The target is a helix-turn-helix transcriptional regulator from Actinomycetes, possibly a single domain of the full protein. Its site combines a helix near the C-terminus, the loop residues flanking that helix, and the N-terminal loop. The binder is a 123-residue nanobody, numbered sequentially along its chain.

Target sequence: MDTNRARPWTTKEASEATGIPVGTLNYWRHIGAGPAYAKVGRKVLYDPATVWAWIDAHQRDPEAVGA

Starting nanobody: QVQLQESGGGLVQAGSSLRLACAATGSSVSDLVMGWYRQAPGKQRGMVAIILRNGATHYADSVKGRFTISRDNAKNTVYLQMNSLKPEDTATYYCHAIAIYYYGSRVGYTHYWGQGTQVTVSS

Modelled complex:
């Protein structure tokens, strides 16, 4: 057991936690966009911290981005 | 490199409150995505609360309405106010930070963890 890893989210759990629809998360994975994920067999797993960091990094703030 | 030091854990009775603190060095807390995680024996480490750089906060369902994450930029410290504590909240609580940096169009993430502080809630 990896004691230093947070419990991962399924796509449904990521959707419930963030409000991003499951379909959007699925589409992003299909096109190579969105939060990083791991595949373990057929399972898709998101690290909660990585998902929130991705959201934070992709928030639209024209003054911060366009500096 | 970011260093995190937790404090404020202890043994309390159910219904009590505790405030955990996480002091950061090496970066401003306003430049980090920060959060609290907890791990009970035999369980995976789970997200409790997170605060984004813009100040937005998010919580695990099990703690919503009872726990509040906040940030004090002057003290370079993030807090977890834990009210109405339950035995189920017993865990080691870890401070976590993510530094975000950009390489052209790519985004990099560096994860930092504190050493943990024990919270034990007796019935």
């Amino acid at each position: 057991m990896d004691t230093n890893r947070a419990r991962p989210w399924t796509t449904k759990e990521a959707s419930e936690a963030t409000g991003i629809p499951v379909g959007t998360l699925n589409y992003w994975r299909h096109i190579g966009a969105g939060p990083a994920y791991a595949k373990v067999g057929r399972k898709v797993l998101y690290d909660p911290a990585t998902v929130w960091a991705w959201i934070d990094a992709h928030q639209r703030d024209p003054e911060a981005v366009g500096a | 490199q970011v260093q995190l030091q937790e404090s404020g854990g202890g043994l309390v009775q159910a219904g009590s409150s505790l405030r955990l603190a996480c002091a950061a060095t090496g970066s401003s807390v306003s430049d980090l995505v920060m959060g609290w995680y907890r791990q009970a024996p035999g369980k995976q480490r789970g997200m409790v609360a997170i605060i984004l750089r813009n100040g937005a906060t998010h919580y695990a369902d099990s703690v919503k309405g009872r726990f509040t994450i906040s940030r004090d930029n002057a003290k370079n410290t993030v807090y977890l106010q834990m009210n109405s504590l339950k035995p189920e909240d017993t865990a080691t609580y870890y401070c976590h930070a993510i530094a975000i940096y950009y390489y052209g169009s790519r985004v990099g993430y560096t994860h930092y963890w504190g050493q943990g502080t024990q919270v034990t809630v007796s019935s």

All structures and outcomes here are a model's predictions, plausible but unverified by experiment. Each step mutates the working design, the best nanobody so far, and is compared with it. Residues belong to the nanobody unless marked as the target's.

Q: What does L52S/V107A, in CDR2 and CDR3, do to the starting design?

A: Predicted affinity falls, and neither mutation is kept. L52 lay against target D56, while V107 only grazed target A57 and H58. Both replacements are smaller and may leave gaps, but the model cannot place the variant reliably, so its contacts are unknown.

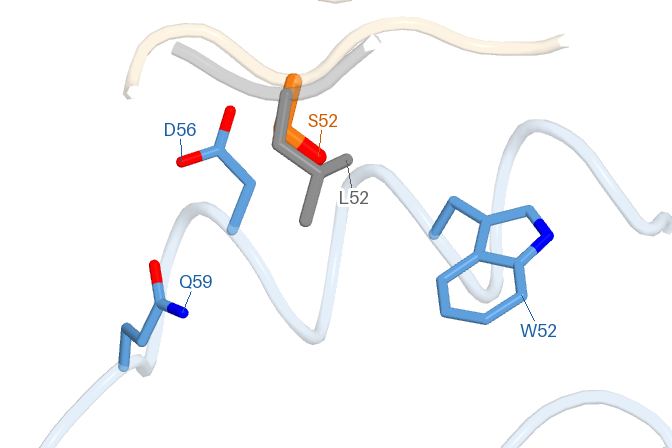
L52S near target W52, D56 and Q59, with the old side chain in gray, the new one in orange and target residues in blue. Throughout, dashed lines are the polar contacts of just the one model drawn; the text follows the consensus of the predictions, so the two can differ.

Q: What follows from I100V in CDR3?

A: Predicted affinity is essentially unchanged, so I100 stays. Isoleucine rested on target D56 and A57, which valine, one carbon shorter, only brushes. Framework M47 meanwhile meets target W9, perhaps offsetting the loss.

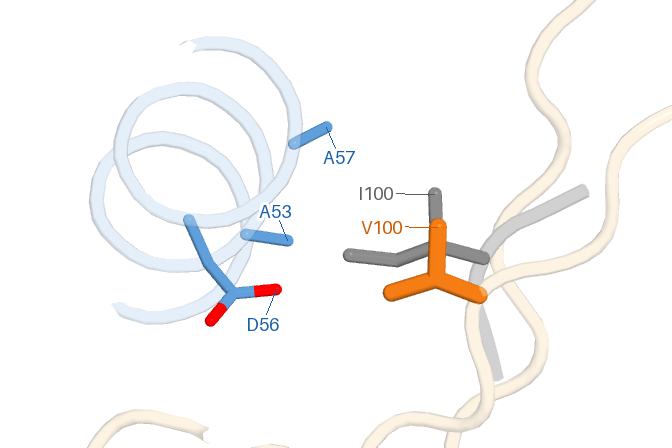
I100V beside target A53, D56 and A57.

Q: How does I50M/L52Y in CDR2 fare?

A: The variant is predicted to bind far more weakly and is dropped. I50 sat against target W52, and L52 against target D56. A longer methionine and a bulky tyrosine could crowd this patch, though no dependable pose emerges to show it.

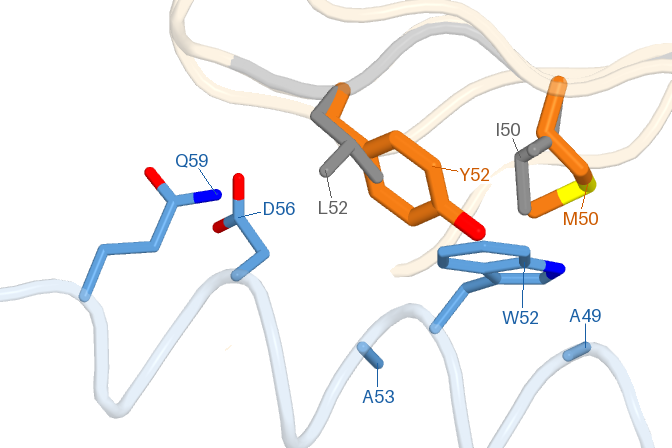
I50M/L52Y laid onto the earlier design's pose, near target A49, W52, A53, D56 and Q59.

Q: What happens with Y102I/Y109N in CDR3?

A: It performs about equally in silico and is not adopted. Y102 skimmed target A57, whereas isoleucine makes no lasting contact. Y109 covered target A53 and W54, and the smaller asparagine reaches only the alanine. L52 also leaves target D56 and I100 leaves target A57, while M47 gains target W9. The contacts do not clearly explain why these losses cost so little.

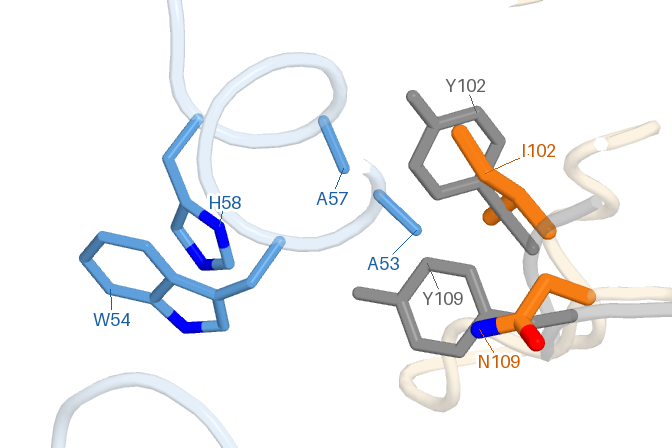
Y102I/Y109N with target A53, W54, A57 and H58.

Q: What is the effect of I50V in CDR2?

A: Predicted affinity rises, and V50 enters the working design. Valine still lies against target W52. Nearby, M47 picks up target W9, although Y109 loses target W54. A more compact hydrophobic side chain may let this face of the nanobody settle better against the tryptophans.

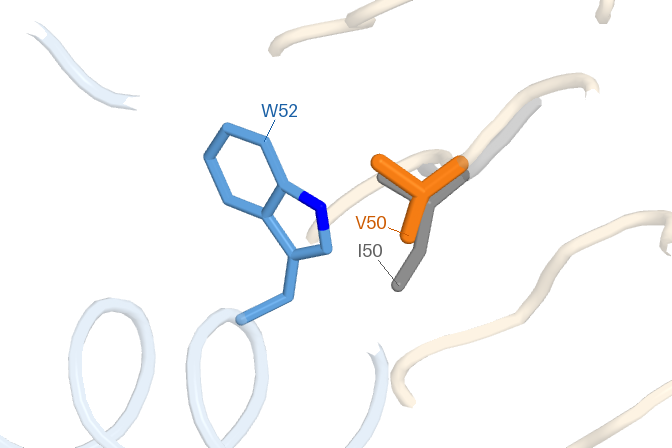
I50V next to target W52.

Q: How does I98M/Y101S in CDR3 compare?

A: It is a better predicted binder, and both mutations carry forward. Methionine covers target A49 and A53 just as isoleucine did, a nonpolar match for their methyl groups. Position 101 has no stable contact before or after. The contacts therefore leave the gain unexplained, and neither mutation can be credited alone.

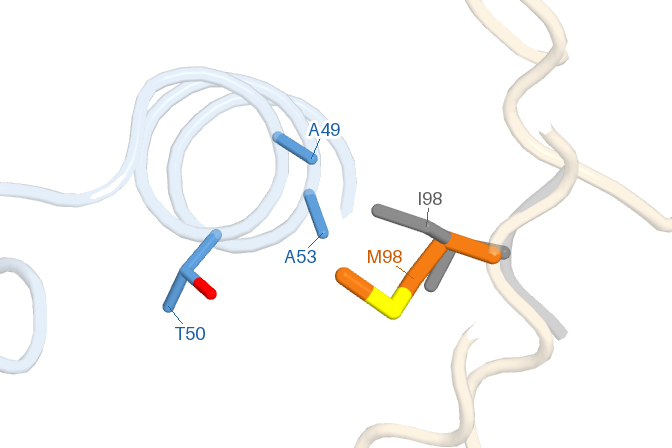
I98M with target A49, T50 and A53.

Q: What does I100A in CDR3 do?

A: Predicted affinity falls sharply, so the working design keeps I100. The isoleucine now spans target A53, D56 and A57, and alanine holds none of them. In this version of the loop, a lone methyl group apparently leaves too much of the helix uncovered.

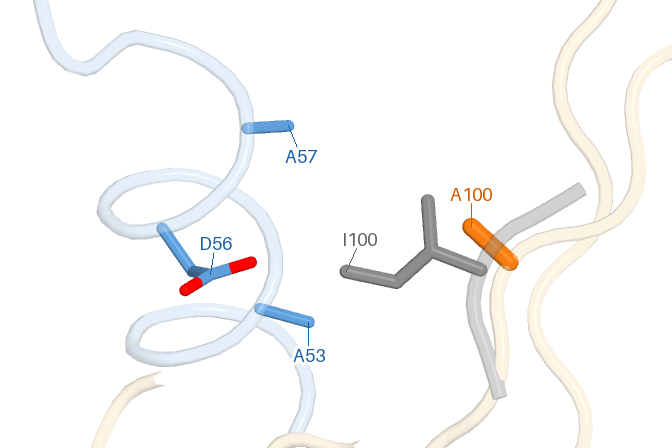
I100A near target A53, D56 and A57.

Q: What comes of A56R/A99S, in CDR2 and CDR3?

A: The pair underperforms in silico and is set aside. Neither alanine had a persistent contact. The long arginine just reaches target Q59, and the serine stays off the target. Nothing visibly lost accounts for the decline, which could stem from either mutation.

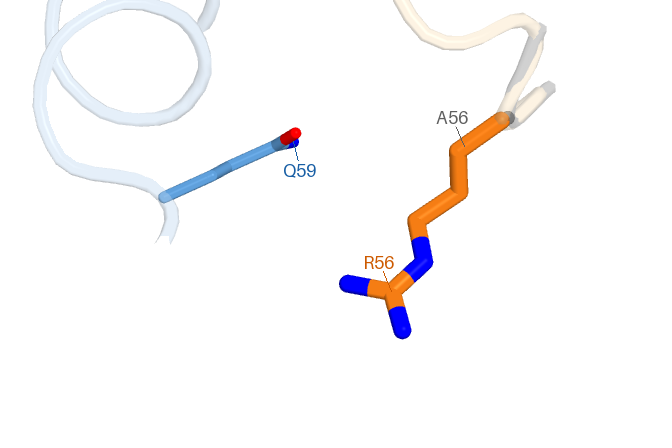
A56R near target Q59.

Q: How does A56L/M98N/I100A, spanning CDR2 and CDR3, turn out?

A: It is a poorer predicted binder and is not kept. L56 lightly touches target Q59. Polar N98 retains target A53 but gives up target A49, A100 loses its hold on the helix, and Y109 leaves target T50. H96 and H111 move against target A49, and H111 hydrogen-bonds to target T50, which may partly compensate for the lost nonpolar surface.

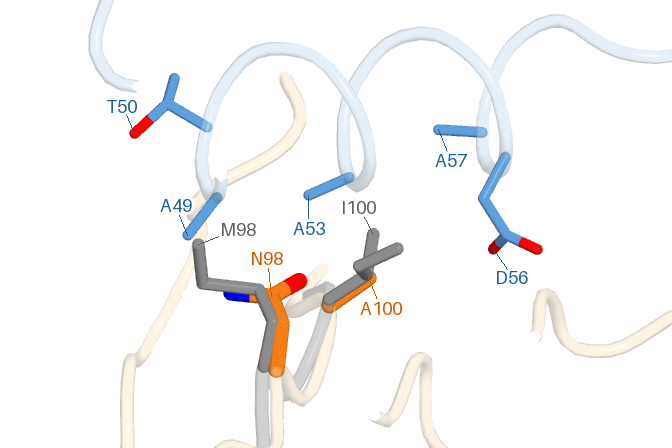
M98N and I100A with target A49, T50, A53, D56 and A57.

Q: What about Y109Q in CDR3?

A: The variant is predicted to bind much more weakly, and Y109 remains. The tyrosine lay across target T50, A53 and W54. Glutamine keeps only target A53, and I100 slips off target A57. The broad ring seems useful here, but asparagine was tolerated earlier alongside Y102I, so its value probably depends on the rest of the loop.

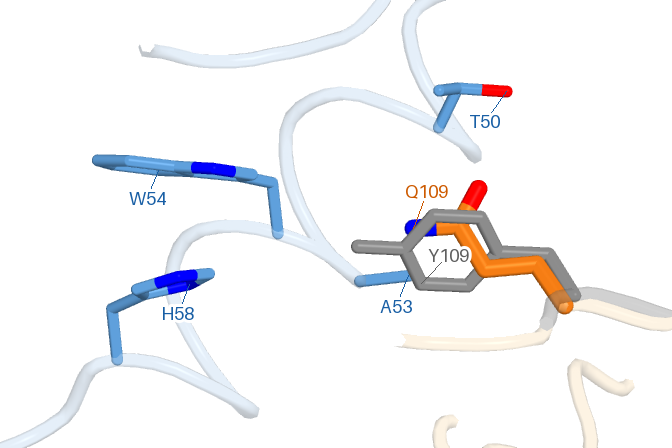
Y109Q with target T50, A53, W54 and H58.

Q: What results from R53K/N54I in CDR2?

A: Predicted affinity falls steeply, and the pair is discarded. R53 lay against target D56, forming a salt bridge and a backbone hydrogen bond, while N54 hydrogen-bonded to target Q59. Neither replacement holds a contact. Lysine keeps the charge but lacks arginine's flat, multi-donor head, and isoleucine's side chain cannot hydrogen-bond. Y37 also loses its hydrogen bond to the backbone of target A49, M47 leaves target W52 and M98 leaves target A53, suggesting that this polar pair helps position the whole nanobody.

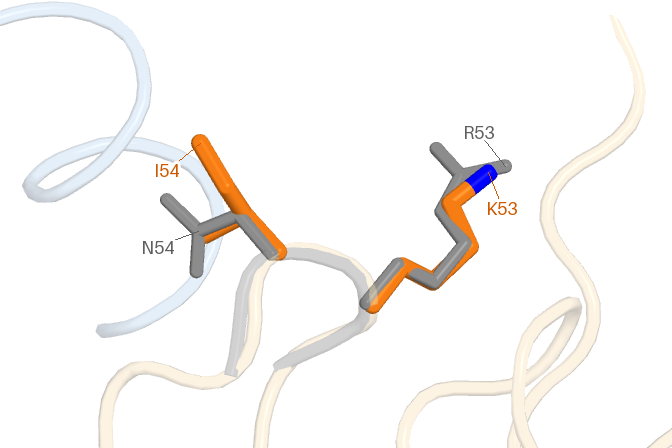
R53K/N54I, with the old binder laid onto the new pose and no target residue close enough to draw.

Q: How does L52F/Y102R, in CDR2 and CDR3, perform?

A: It underperforms in silico, leaving the working design unchanged. Phenylalanine keeps leucine's contacts with target W52 and D56 and adds target I55 and Q59. R102 hydrogen-bonds to the backbone of target A57, which tyrosine only skimmed. R45 gains target R5 and H96 gains target A49, while Y109 loses target T50. The broader interface does not explain the result, and extra contacts need not mean a better fit.

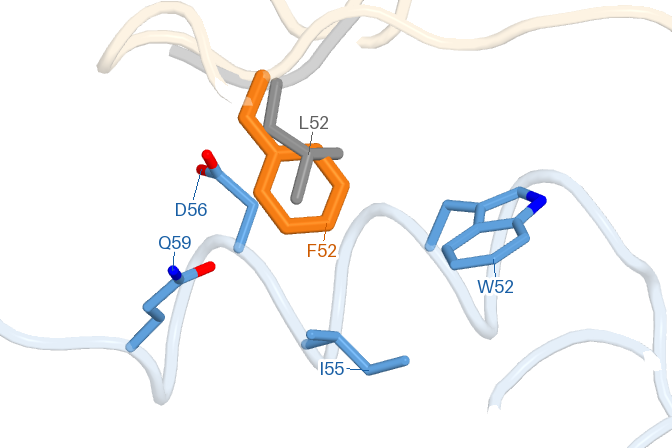
L52F with target W52, I55, D56 and Q59.

Q: What does A99S in CDR3 do by itself?

A: Predicted affinity falls, so A99 stays. Neither residue engages the target, which points to an indirect effect, perhaps the hydroxyl group disturbing the loop's shape. A99S could thus account for the earlier result with A56R/A99S.

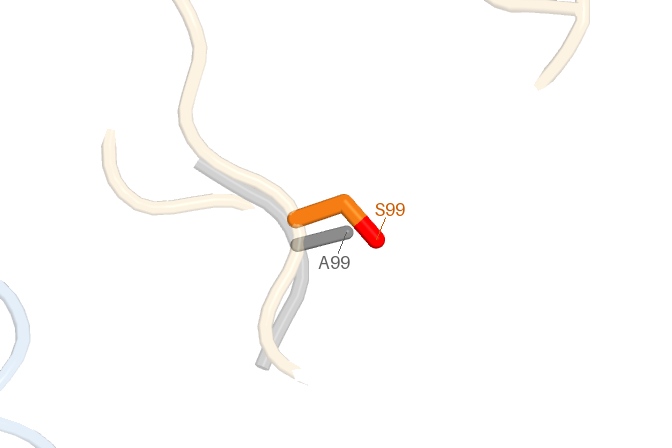
A99S, with no target residue close enough to draw.

Q: What is the outcome of L52G/R53P in CDR2?

A: It is a far poorer predicted binder and is rejected. The mutations remove the leucine lying on target W52 and D56 and the arginine paired with target D56. Glycine has no side chain, and proline has neither a charge nor a backbone NH, so both packing and loop shape may suffer. The variant's pose is too uncertain to tell.

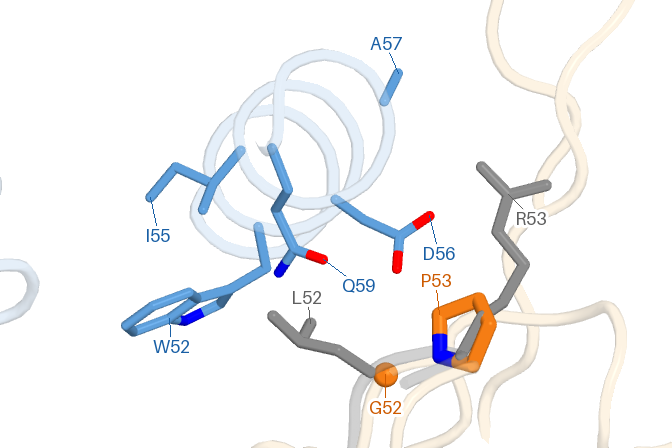
L52G/R53P laid onto the earlier design's pose, near target W52, I55, D56, A57 and Q59.

Q: How does V29I/M98N/I100A, in CDR1 and CDR3, fare?

A: It is predicted to bind more weakly and goes no further. Position 29 stays clear of the target with either residue. As before, N98 keeps only target A53, A100 disengages and Y109 leaves target T50. Y37, H96 and H111 close in on target A49, apparently without making up for those losses.

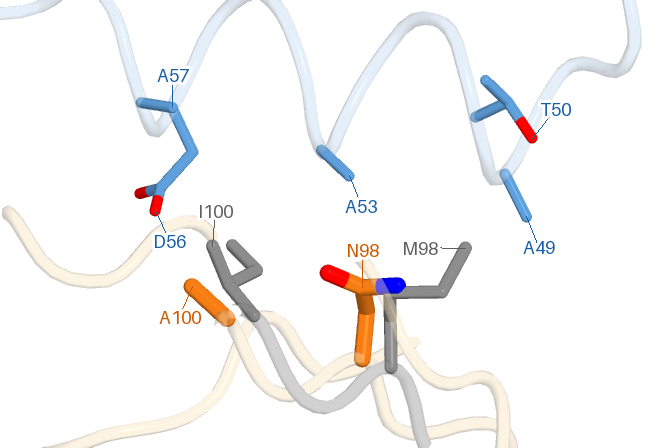
M98N and I100A near target A49, T50, A53, D56 and A57.

Q: What happens with A56R/M98I/I100A, across CDR2 and CDR3?

A: This combination outperforms the working design in silico and replaces it. R56 grazes target Q59, the restored I98 covers target A49 and A53 as methionine did, and A100 again loses contact with the helix. The contacts do not explain the gain, particularly as I100A alone was so costly. Branched I98 might support the loop in a way that tolerates alanine, or R56 might help, but no variant separates these ideas.

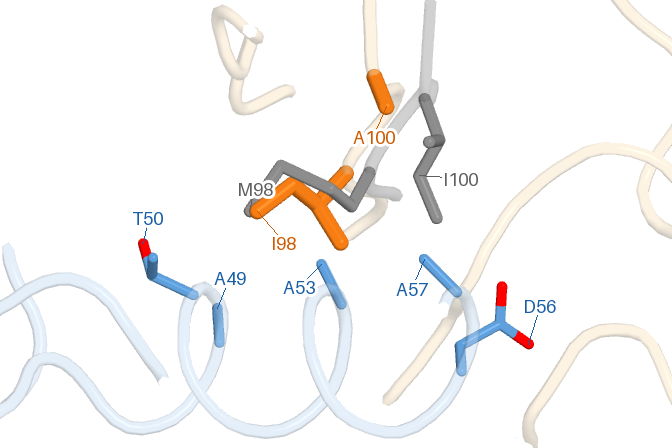
M98I and I100A with target A49, T50, A53, D56 and A57.

Q: What does S28T/I98V, in CDR1 and CDR3, do?

A: Predicted affinity falls, and both mutations are left out. Position 28 makes no lasting contact either way. Valine holds target A53 but no longer reaches target A49, which H111 meets instead. As with asparagine, a short side chain at 98 is a plausible cause, though S28T is not ruled out.

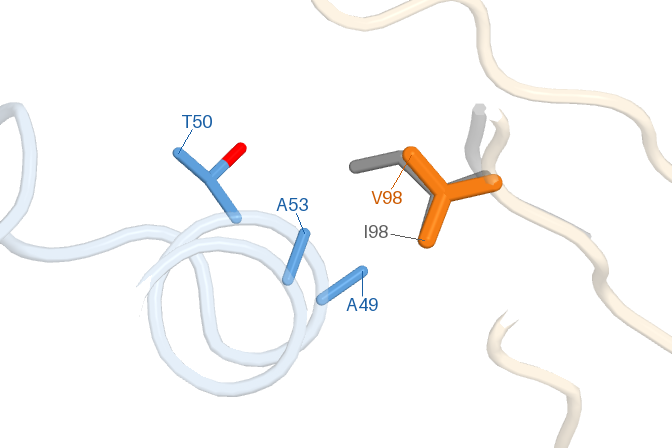
I98V with target A49, T50 and A53.

The best design overall comes from the A56R/M98I/I100A step. It differs from the start by I50V/A56R/I100A/Y101S, is a far better predicted binder, and has a confidently modelled interface.

Final nanobody: QVQLQESGGGLVQAGSSLRLACAATGSSVSDLVMGWYRQAPGKQRGMVAVILRNGRTHYADSVKGRFTISRDNAKNTVYLQMNSLKPEDTATYYCHAIAASYYGSRVGYTHYWGQGTQVTVSS

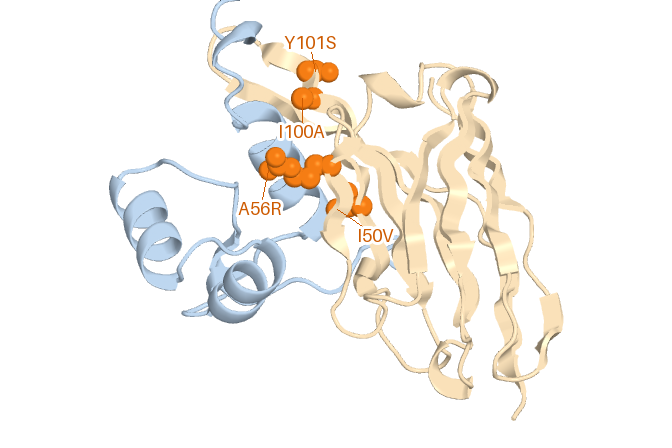
The final complex, with the target in pale blue, the binder in pale orange and side chains that differ from the start as orange spheres.

For this target, the predictions favor nonpolar cover along the helix with polar anchoring at its end. R53 supplies the salt bridge to target D56, flanked by V33 and L52, and N54 hydrogen-bonds to target Q59. Target W52 suits compact V50, alongside M47 and H58. Target A49 and A53 favor a hydrophobic residue at 98 long enough to span both, such as isoleucine or methionine, with the ring of Y109 over target T50 and A53.

The framework holds the target's N-terminal loop, although no step mutates these positions. R45 hydrogen-bonds to target T3, N4 and R7, and W113 to target N4, while Y37, Q44 and M47 rest on target A6, R7 and W9, respectively.

The predictions argue against serine at 99 and glutamine at 109. They also disfavor replacing R53 and N54, shortening 98, and putting very small or aromatic residues at 52, though these were tried only in combinations. Alanine at 100 is best judged together with its neighbors: it is costly alone beside M98, yet belongs to the best predicted binder alongside I98 and R56.